# Substitutions in a nanobody and their predicted effects on binding

The target was a pyridoxamine 5'-phosphate oxidase N-terminal domain-containing protein from the Terrabacteria group.

Target sequence: MNTIPDSHRDLFDGAHIATLSTLGADGTPQVTALWYLADGDTVATSLMTSRQKYKNILAHPKATLFIIDPANPFRTLEIRADASIESDPDLALFDRVVRRYGQDPATFPAPREDRVVLRLTPTRVVAQG

Starting nanobody, numbered sequentially along the chain: QLQLVETGGGLVKPGGSLRLSCVVSGFTLRDYFMAWVRQAPGKELEWVSTIEGSTGDAYYEDSVRGRFTISTDNAKNTLYLQMSSLKPEDTAVYYCARVLTIVGGSVYRADPWGQGTQVTVSS

Here is the predicted structure of the unmutated complex.
């Protein structure tokens, strides 16, 4: 299944902290927390080009996103995806993510330079709970 | 509107050098990834080189690494490709393009494209 099931659509569309797994050059998974946007059935998030997860994506354009329902830890959504990179020239995507998670982009203490959009297109979706 | 104009192509002997230029209008190239792409006679489009406009970080297809250098002049809104040690297999029409999507370090989608400039490497 490569679409978000209706049973977990609320979890996908929510503003939860997700876990992103990318594959390092030596085959070691790197796992980090991130904020994201649901954009149709795709995931979009902002990355700095200096980060290891960005370099991992360029070398191996696959990633897995994992979301746990904060109200029910047995309710989860795993999204295995193809990854692509897009420009964010006005930081429009970055600002949307920051606002989605309740922060003001004008004062949020993250660097604004060298940011790109990571887009995840689901290839397999596994829902539990 | 958006416009990319390539110049600098021509006929050159093997081992020679050329510099291609791409003048950009209608958008600021510093804000985007930019690319050179080529098409040899009877072949598919081949990615040559990509540069991130804001950082100057450059990426090259293996067959041109060490021979070609991509660069920008942000004040002139111009993209360059310095080609050296040219070989007959470098013969192609060379296009500059604004990158929209990168997959695995390679250009997946680009728009707009220039009209292209012919590079011919022949004895």
């Amino acid at each position: 299944m490569n679409t978000i099931p209706d049973s977990h659509r609320d979890l996908f569309d929510g503003a939860h902290i997700a876990t992103l797994s990318t594959l390092g050059a030596d085959g070691t998974p790197q796992v980090t927390a991130l904020w994201y946007l649901a954009d149709g059935d795709t995931v979009a998030t902002s990355l700095m080009t200096s980060r290891q997860k960005y370099k991992n994506i360029l070398a191996h354009p696959k990633a897995t996103l994992f979301i746990i329902d904060p109200a029910n830890p047995f309710r989860t959504l795993e999204i295995r995806a193809d990854a692509s990179i897009e420009s964010d020239p006005d930081l429009a995507l970055f600002d949307r993510v920051v606002r989605r998670y309740g922060q003001d982009p004008a004062t949020f203490p993250a660097p604004r330079e060298d940011r790109v959009v990571l887009r995840l297109t689901p290839t397999r979706v596994v829902a539990q709970g | 509107q958006l416009q990319l104009v390539e110049t600098g192509g021509g006929l050159v002997k093997p081992g020679g050098s050329l510099r291609l230029s791409c003048v950009v209008s209608g958008f600021t190239l510093r804000d985007y990834f930019m690319a050179w792409v080529r098409q040899a006679p009877g072949k598919e489009l081949e990615w040559v080189s990509t540069i991130e406009g804001s950082t100057g970080d450059a990426y090259y297809e293996d067959s041109v690494r060490g021979r070609f250098t991509i660069s920008t002049d942000n004040a002139k809104n111009t993209l360059y490709l310095q080609m050296s040690s040219l070989k007959p297999e470098d013969t192609a029409v060379y296009y500059c393009a604004r990158v929209l999507t990168i997959v695995g370090g390679s250009v997946y989608r680009a728009d707009p494209w220039g009209q292209g400039t012919q590079v011919t490497v022949s004895s």

Every structure and binding outcome described here was predicted by computation, and none was measured.

## 1. I102L

Carrying I102L in CDR3, the binder was predicted to interact with the target more strongly than the starting design did. I102 had formed a backbone-to-backbone hydrogen bond with I85, in a strand of the target. L102 kept this bond and also packed against I85, which suggested that moving the side-chain branch one carbon outward improved the hydrophobic fit. Elsewhere, binder E52 gained packing against target T49, while binder V103 lost its packing against target S84. This mutant became the reference, the design on which further substitutions were made and judged.

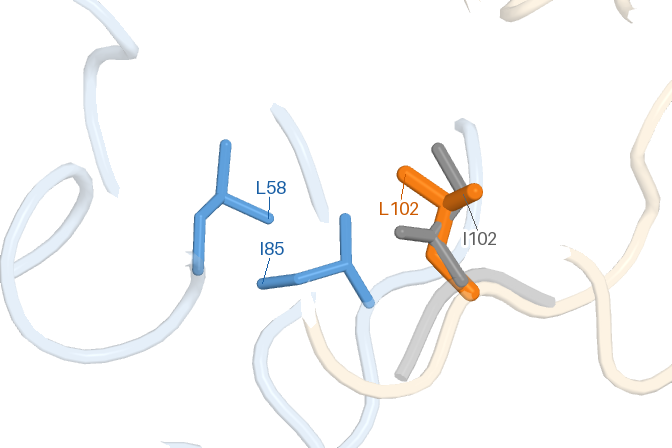
I102L is shown with the old side chain in gray, the new one in orange, and target L58 and I85 in blue. Throughout, dashed lines are the polar contacts of just the one model drawn; the text follows the consensus of the predictions, so the two can differ.

## 2. D31V

The predicted effect of D31V, in CDR1, was that binding became neither stronger nor weaker. Aspartate and valine both rested against P89 in a target loop. A nonpolar side chain is a reasonable partner for a proline ring, but here it added no new contact, and the reference kept D31.

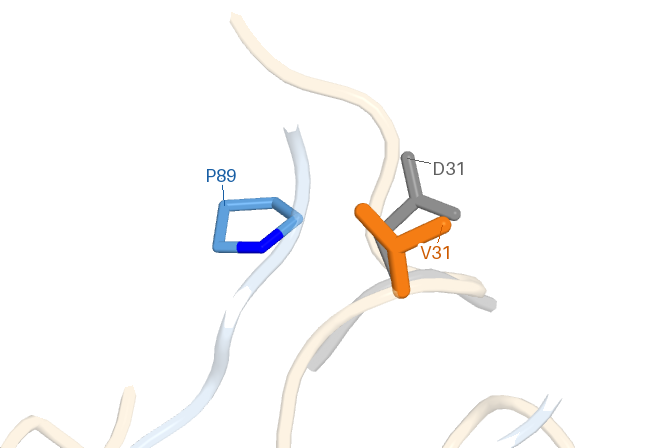
D31V is shown beside target P89.

## 3. S54N

In silico, S54N in CDR2 left the expected affinity about the same. The serine had formed a hydrogen bond with D114 in a target loop, and asparagine, also a hydrogen-bond donor, preserved it. Binder Y32 lost its packing against target S87 at no evident net cost. The substitution was not retained.

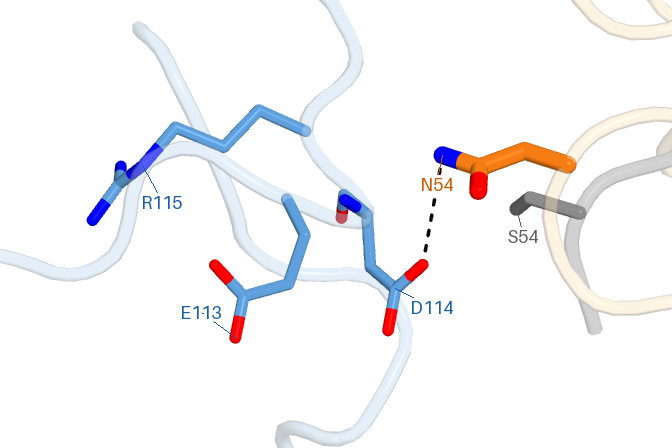
S54N is shown with target E113, D114 and R115.

## 4. S54K

In essence, S54K moved predicted binding in neither direction. Lysine gave up the hydrogen bond to target D114 and only grazed that residue, forming no salt bridge despite their opposite charges. Together with the asparagine mutant, this suggested a tolerant position whose hydrogen bond was dispensable. S54 stayed in the reference.

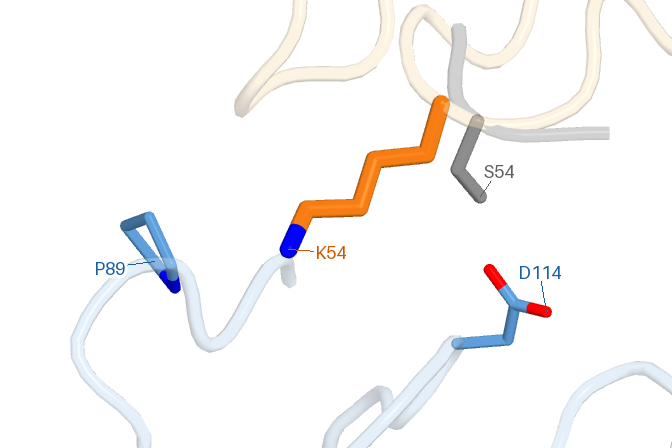
S54K is shown with target P89 and D114.

## 5. T55V

With T55V in CDR2, the modelled interaction roughly matched that of the reference. Threonine had only brushed the target loop residues T49 and D114, as did valine, which has a similar shape but a methyl group in place of the hydroxyl. Binder E52 no longer packed against target T49. The hydroxyl appeared to contribute little, and the reference was unchanged.

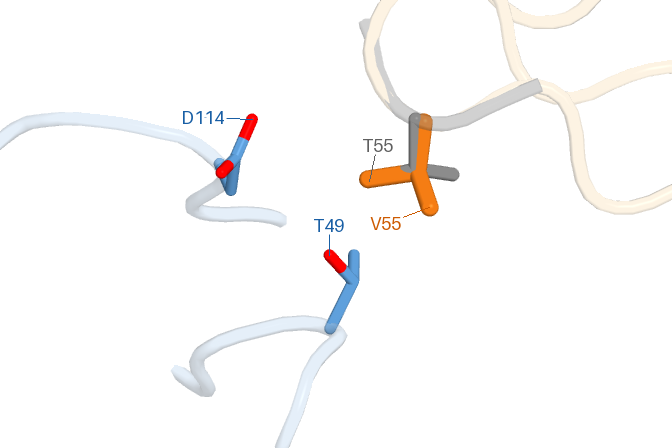
T55V is shown with target T49 and D114.

## 6. L100Y

The computed effect of L100Y, in CDR3, was much weaker binding. L100 had made only marginal contact with target I85, E86 and S87, yet the tyrosine mutant could not be placed on the target with confidence. Such light contacts did not explain so large a loss. The bulky ring may have disturbed the conformation of CDR3, and the substitution was set aside.

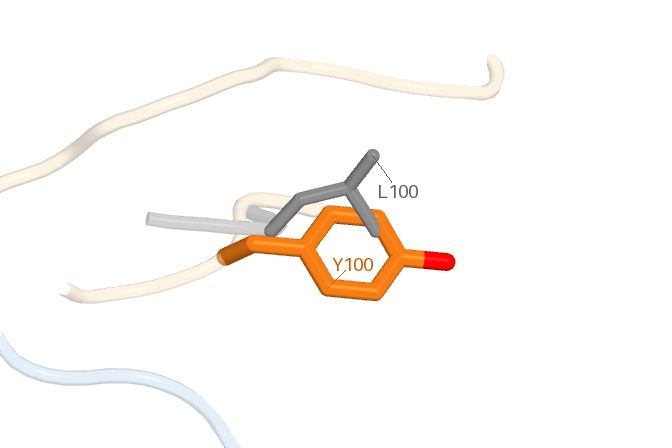
L100Y is overlaid on the reference pose, with no target residue near enough to draw.

## 7. G104P

In the calculations, G104P in CDR3 sharply lowered the expected affinity. G104 had lightly touched I57 and L58 in a target helix and P61 in a loop, whereas the mutant had no reliable binding pose. Glycine can adopt backbone angles that the proline ring forbids, so the substitution may have distorted CDR3 close to L102. The reference kept its glycine.

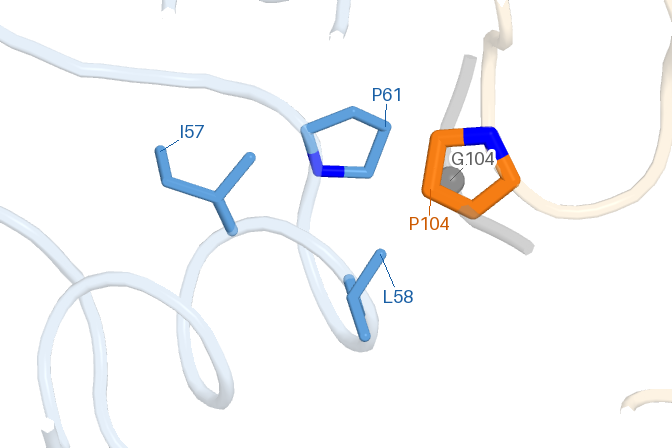
G104P is shown with target I57, L58 and P61.

## 8. E52R

Overall, E52R in CDR2 pushed predicted binding upward. Glutamate had packed against target T49 and formed a hydrogen bond with it. Arginine exchanged these contacts for a hydrogen bond to the backbone of R115, in a target strand.

Its long side chain ends in donor groups well suited to a backbone carbonyl, which may account for the gain. A positive charge may also have been more favorable near target D114, although no salt bridge was seen. This mutant, carrying I102L and E52R, became the reference.

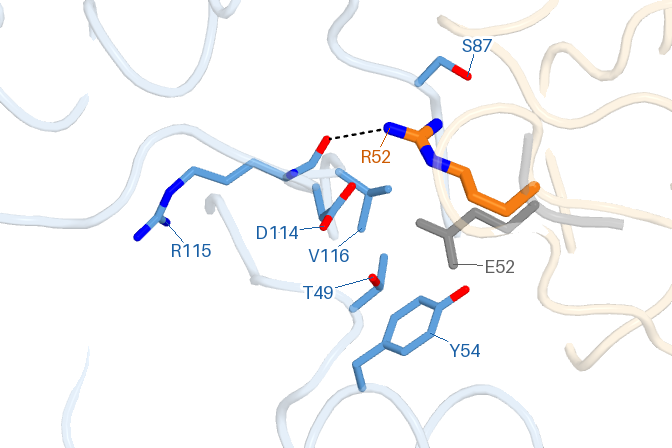
E52R is shown among target T49, Y54, S87, D114, R115 and V116.

## 9. D31S

Bearing D31S, the binder was predicted to hold the target about as well as the reference did. Serine lay against target P89, as aspartate had. That contact evidently did not require a charged side chain, but a smaller, neutral polar one brought no advantage and was not adopted.

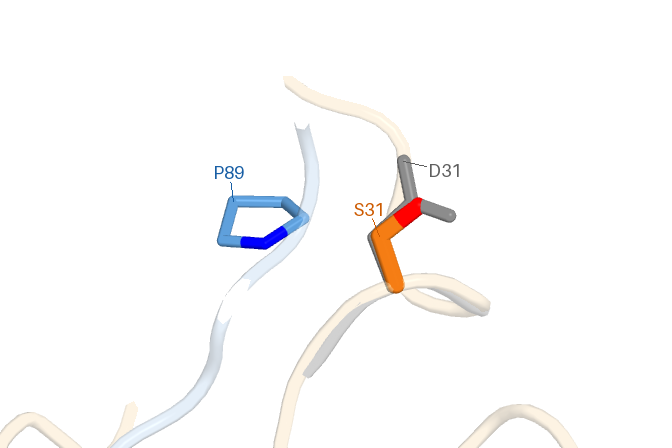
D31S is shown beside target P89.

## 10. L100P

The expected consequence of L100P was far weaker binding. Leucine had only skimmed target I85, E86 and S87, and the proline mutant gave no dependable arrangement from which to read new contacts. Proline restricts the backbone and removes its amide hydrogen, so, like tyrosine, it may have upset the shape of CDR3. L100 was retained.

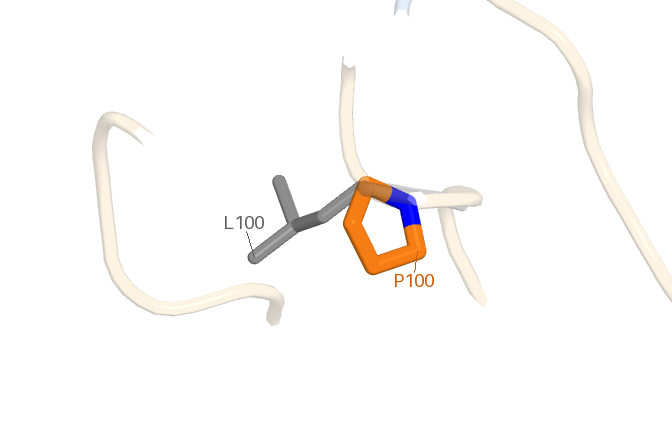
L100P is superimposed on the reference pose, with no target residue close enough to appear.

## 11. T55S

In silico, T55S did not appreciably alter the predicted affinity. The faint contacts of threonine with target T49 and D114 disappeared, and serine found no consistent partner. Binder R52 gained packing against target D114, while binder Y32 lost it against target S87. As with valine, the result suggested that position 55 contributed little, and the reference stood.

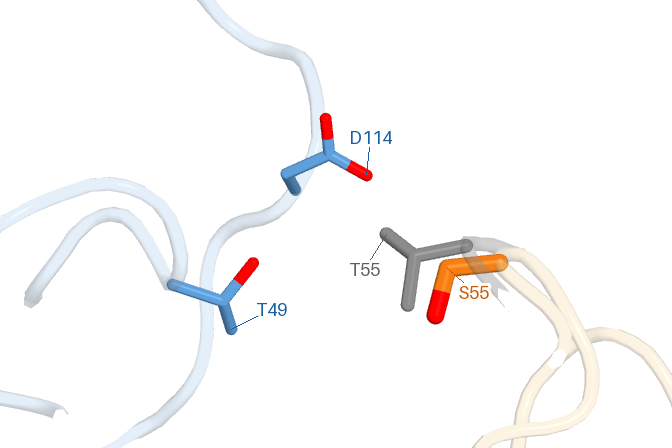
T55S is shown with target T49 and D114.

## 12. F33V

Put simply, F33V in CDR1 drove predicted binding steeply downward. The phenylalanine ring had packed against I85 and V116, two nonpolar strand residues of the target. With valine, no convincing complex was obtained. Valine is hydrophobic too, but it was probably too short to cover this patch, and F33 was kept.

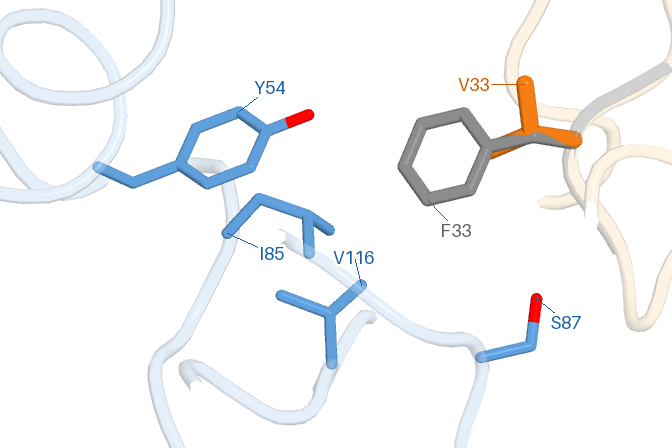
F33V is overlaid on the reference pose with target Y54, I85, S87 and V116.

## 13. L102I

Carrying L102I, which restored the starting residue, the binder formed a much weaker modelled interaction than the reference. The backbone hydrogen bond to target I85 survived, but neither residue 102 nor binder F33 still packed against I85. Binder D31 also came close to the like-charged target D90.

Binder R52 gained a hydrogen bond to target T49 and packing against target D114, but these evidently did not compensate. In agreement with the first mutant, the result pointed to the value of hydrophobic packing around target I85. L102 remained.

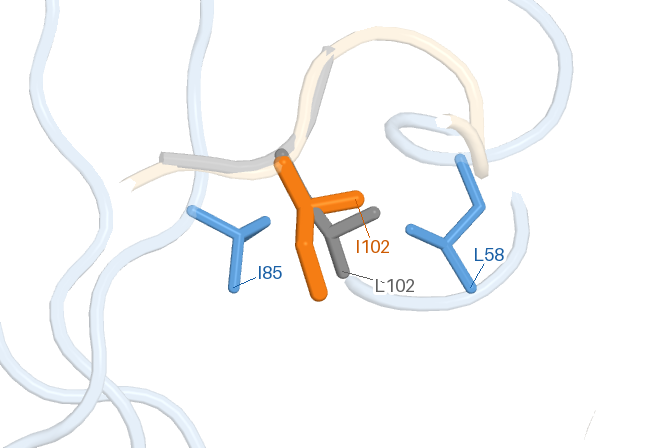
L102I is shown with target L58 and I85.

## 14. L100Q

The predicted result of L100Q was binding of about the same strength. Glutamine kept glancing contacts with target I85 and E86, though not with S87. Position 100 therefore did not seem to need a hydrophobic residue. Unlike tyrosine or proline, glutamine is flexible and close to leucine in size, which may have preserved the shape of CDR3. It was not carried forward.

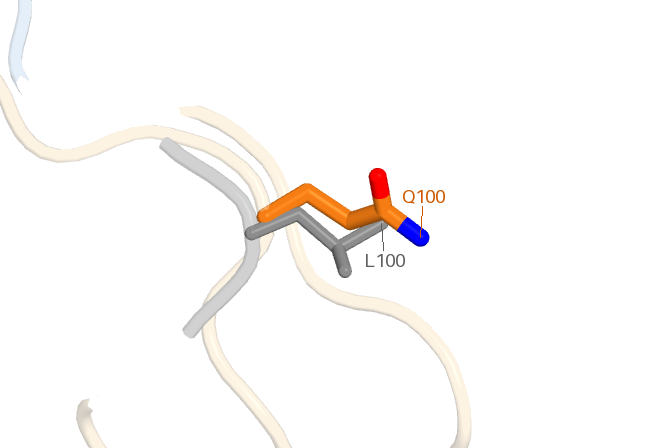
L100Q is shown with no target residue near enough to draw.

## 15. D31V

In the calculations, D31V raised the expected affinity when made in the reference containing R52. Valine packed against target P89 just as aspartate had, so the contacts did not explain the gain.

Valine may have offered the proline a better nonpolar surface, since removing the charge with serine had not helped. However, the same substitution had made no clear difference before E52R, so any such benefit either depended on the background or partly reflected variation between predictions. This mutant became the reference.

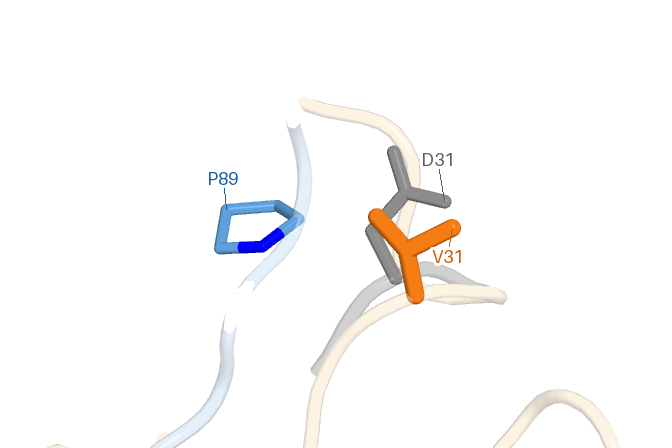
D31V is shown next to target P89.

## 16. F33L

Overall, F33L pushed computed binding far downward. Whereas phenylalanine had lain across target I85 and V116, the leucine mutant could not be positioned reliably. Leucine is larger than valine, yet it too was a poor replacement, suggesting that this patch called for the reach or flat face of an aromatic ring. The reference kept F33.

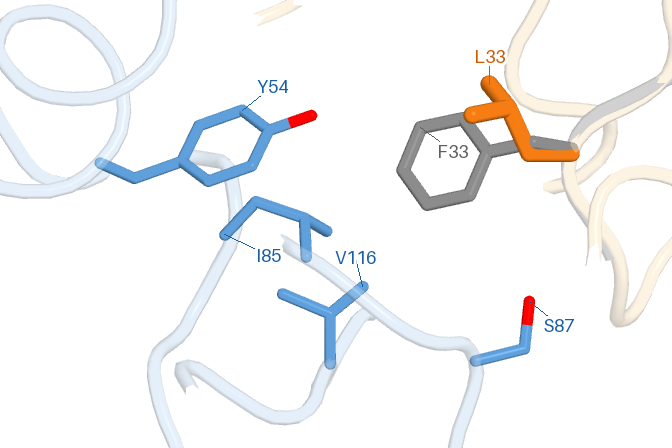
F33L is superimposed on the reference pose with target Y54, I85, S87 and V116.

## The final design and what the predictions favored

The highest-ranked design combined D31V, E52R and I102L. It was predicted to bind far better than the starting nanobody, although its interface was modelled with only moderate confidence.

Final sequence: QLQLVETGGGLVKPGGSLRLSCVVSGFTLRVYFMAWVRQAPGKELEWVSTIRGSTGDAYYEDSVRGRFTISTDNAKNTLYLQMSSLKPEDTAVYYCARVLTLVGGSVYRADPWGQGTQVTVSS

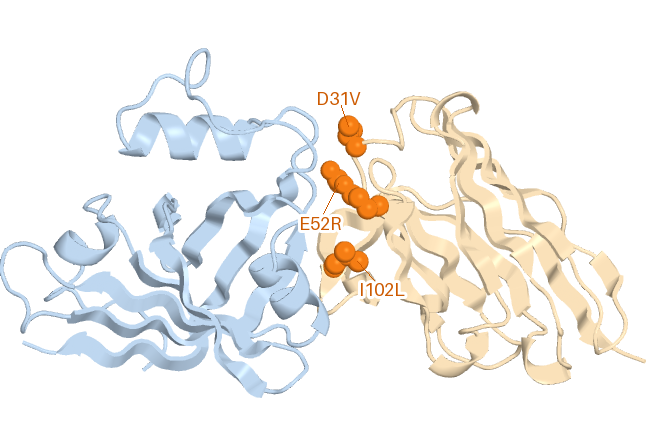
The whole final complex is shown with the target in pale blue, the binder in pale orange, and the side chains that differ from the start as orange spheres.

Above all, the predictions favored well-fitted hydrophobic side chains on the target's strands: phenylalanine at binder position 33 against target I85 and V116, and leucine at position 102, which added packing to a backbone hydrogen bond with I85. Around them, binder Y32 lay against target S87 and P89, binder Y59 against target L58, and binder V103 against target P61. These three binder residues were never varied, so their preferences remained unknown.

Arginine was favored over glutamate at binder position 52, although its hydrogen bond to target R115 was not evident in the final model. With R52 present, valine was preferred at position 31, beside target P89. Binder positions 54 and 55, near target D114, tolerated each replacement tried, and position 100 accepted a flexible side chain of moderate size, either leucine or glutamine.

The predictions argued against replacing the binder's F33 ring with a smaller aliphatic group, returning to β-branched isoleucine at 102, placing bulky tyrosine at 100, or introducing proline into CDR3 at 100 or 104.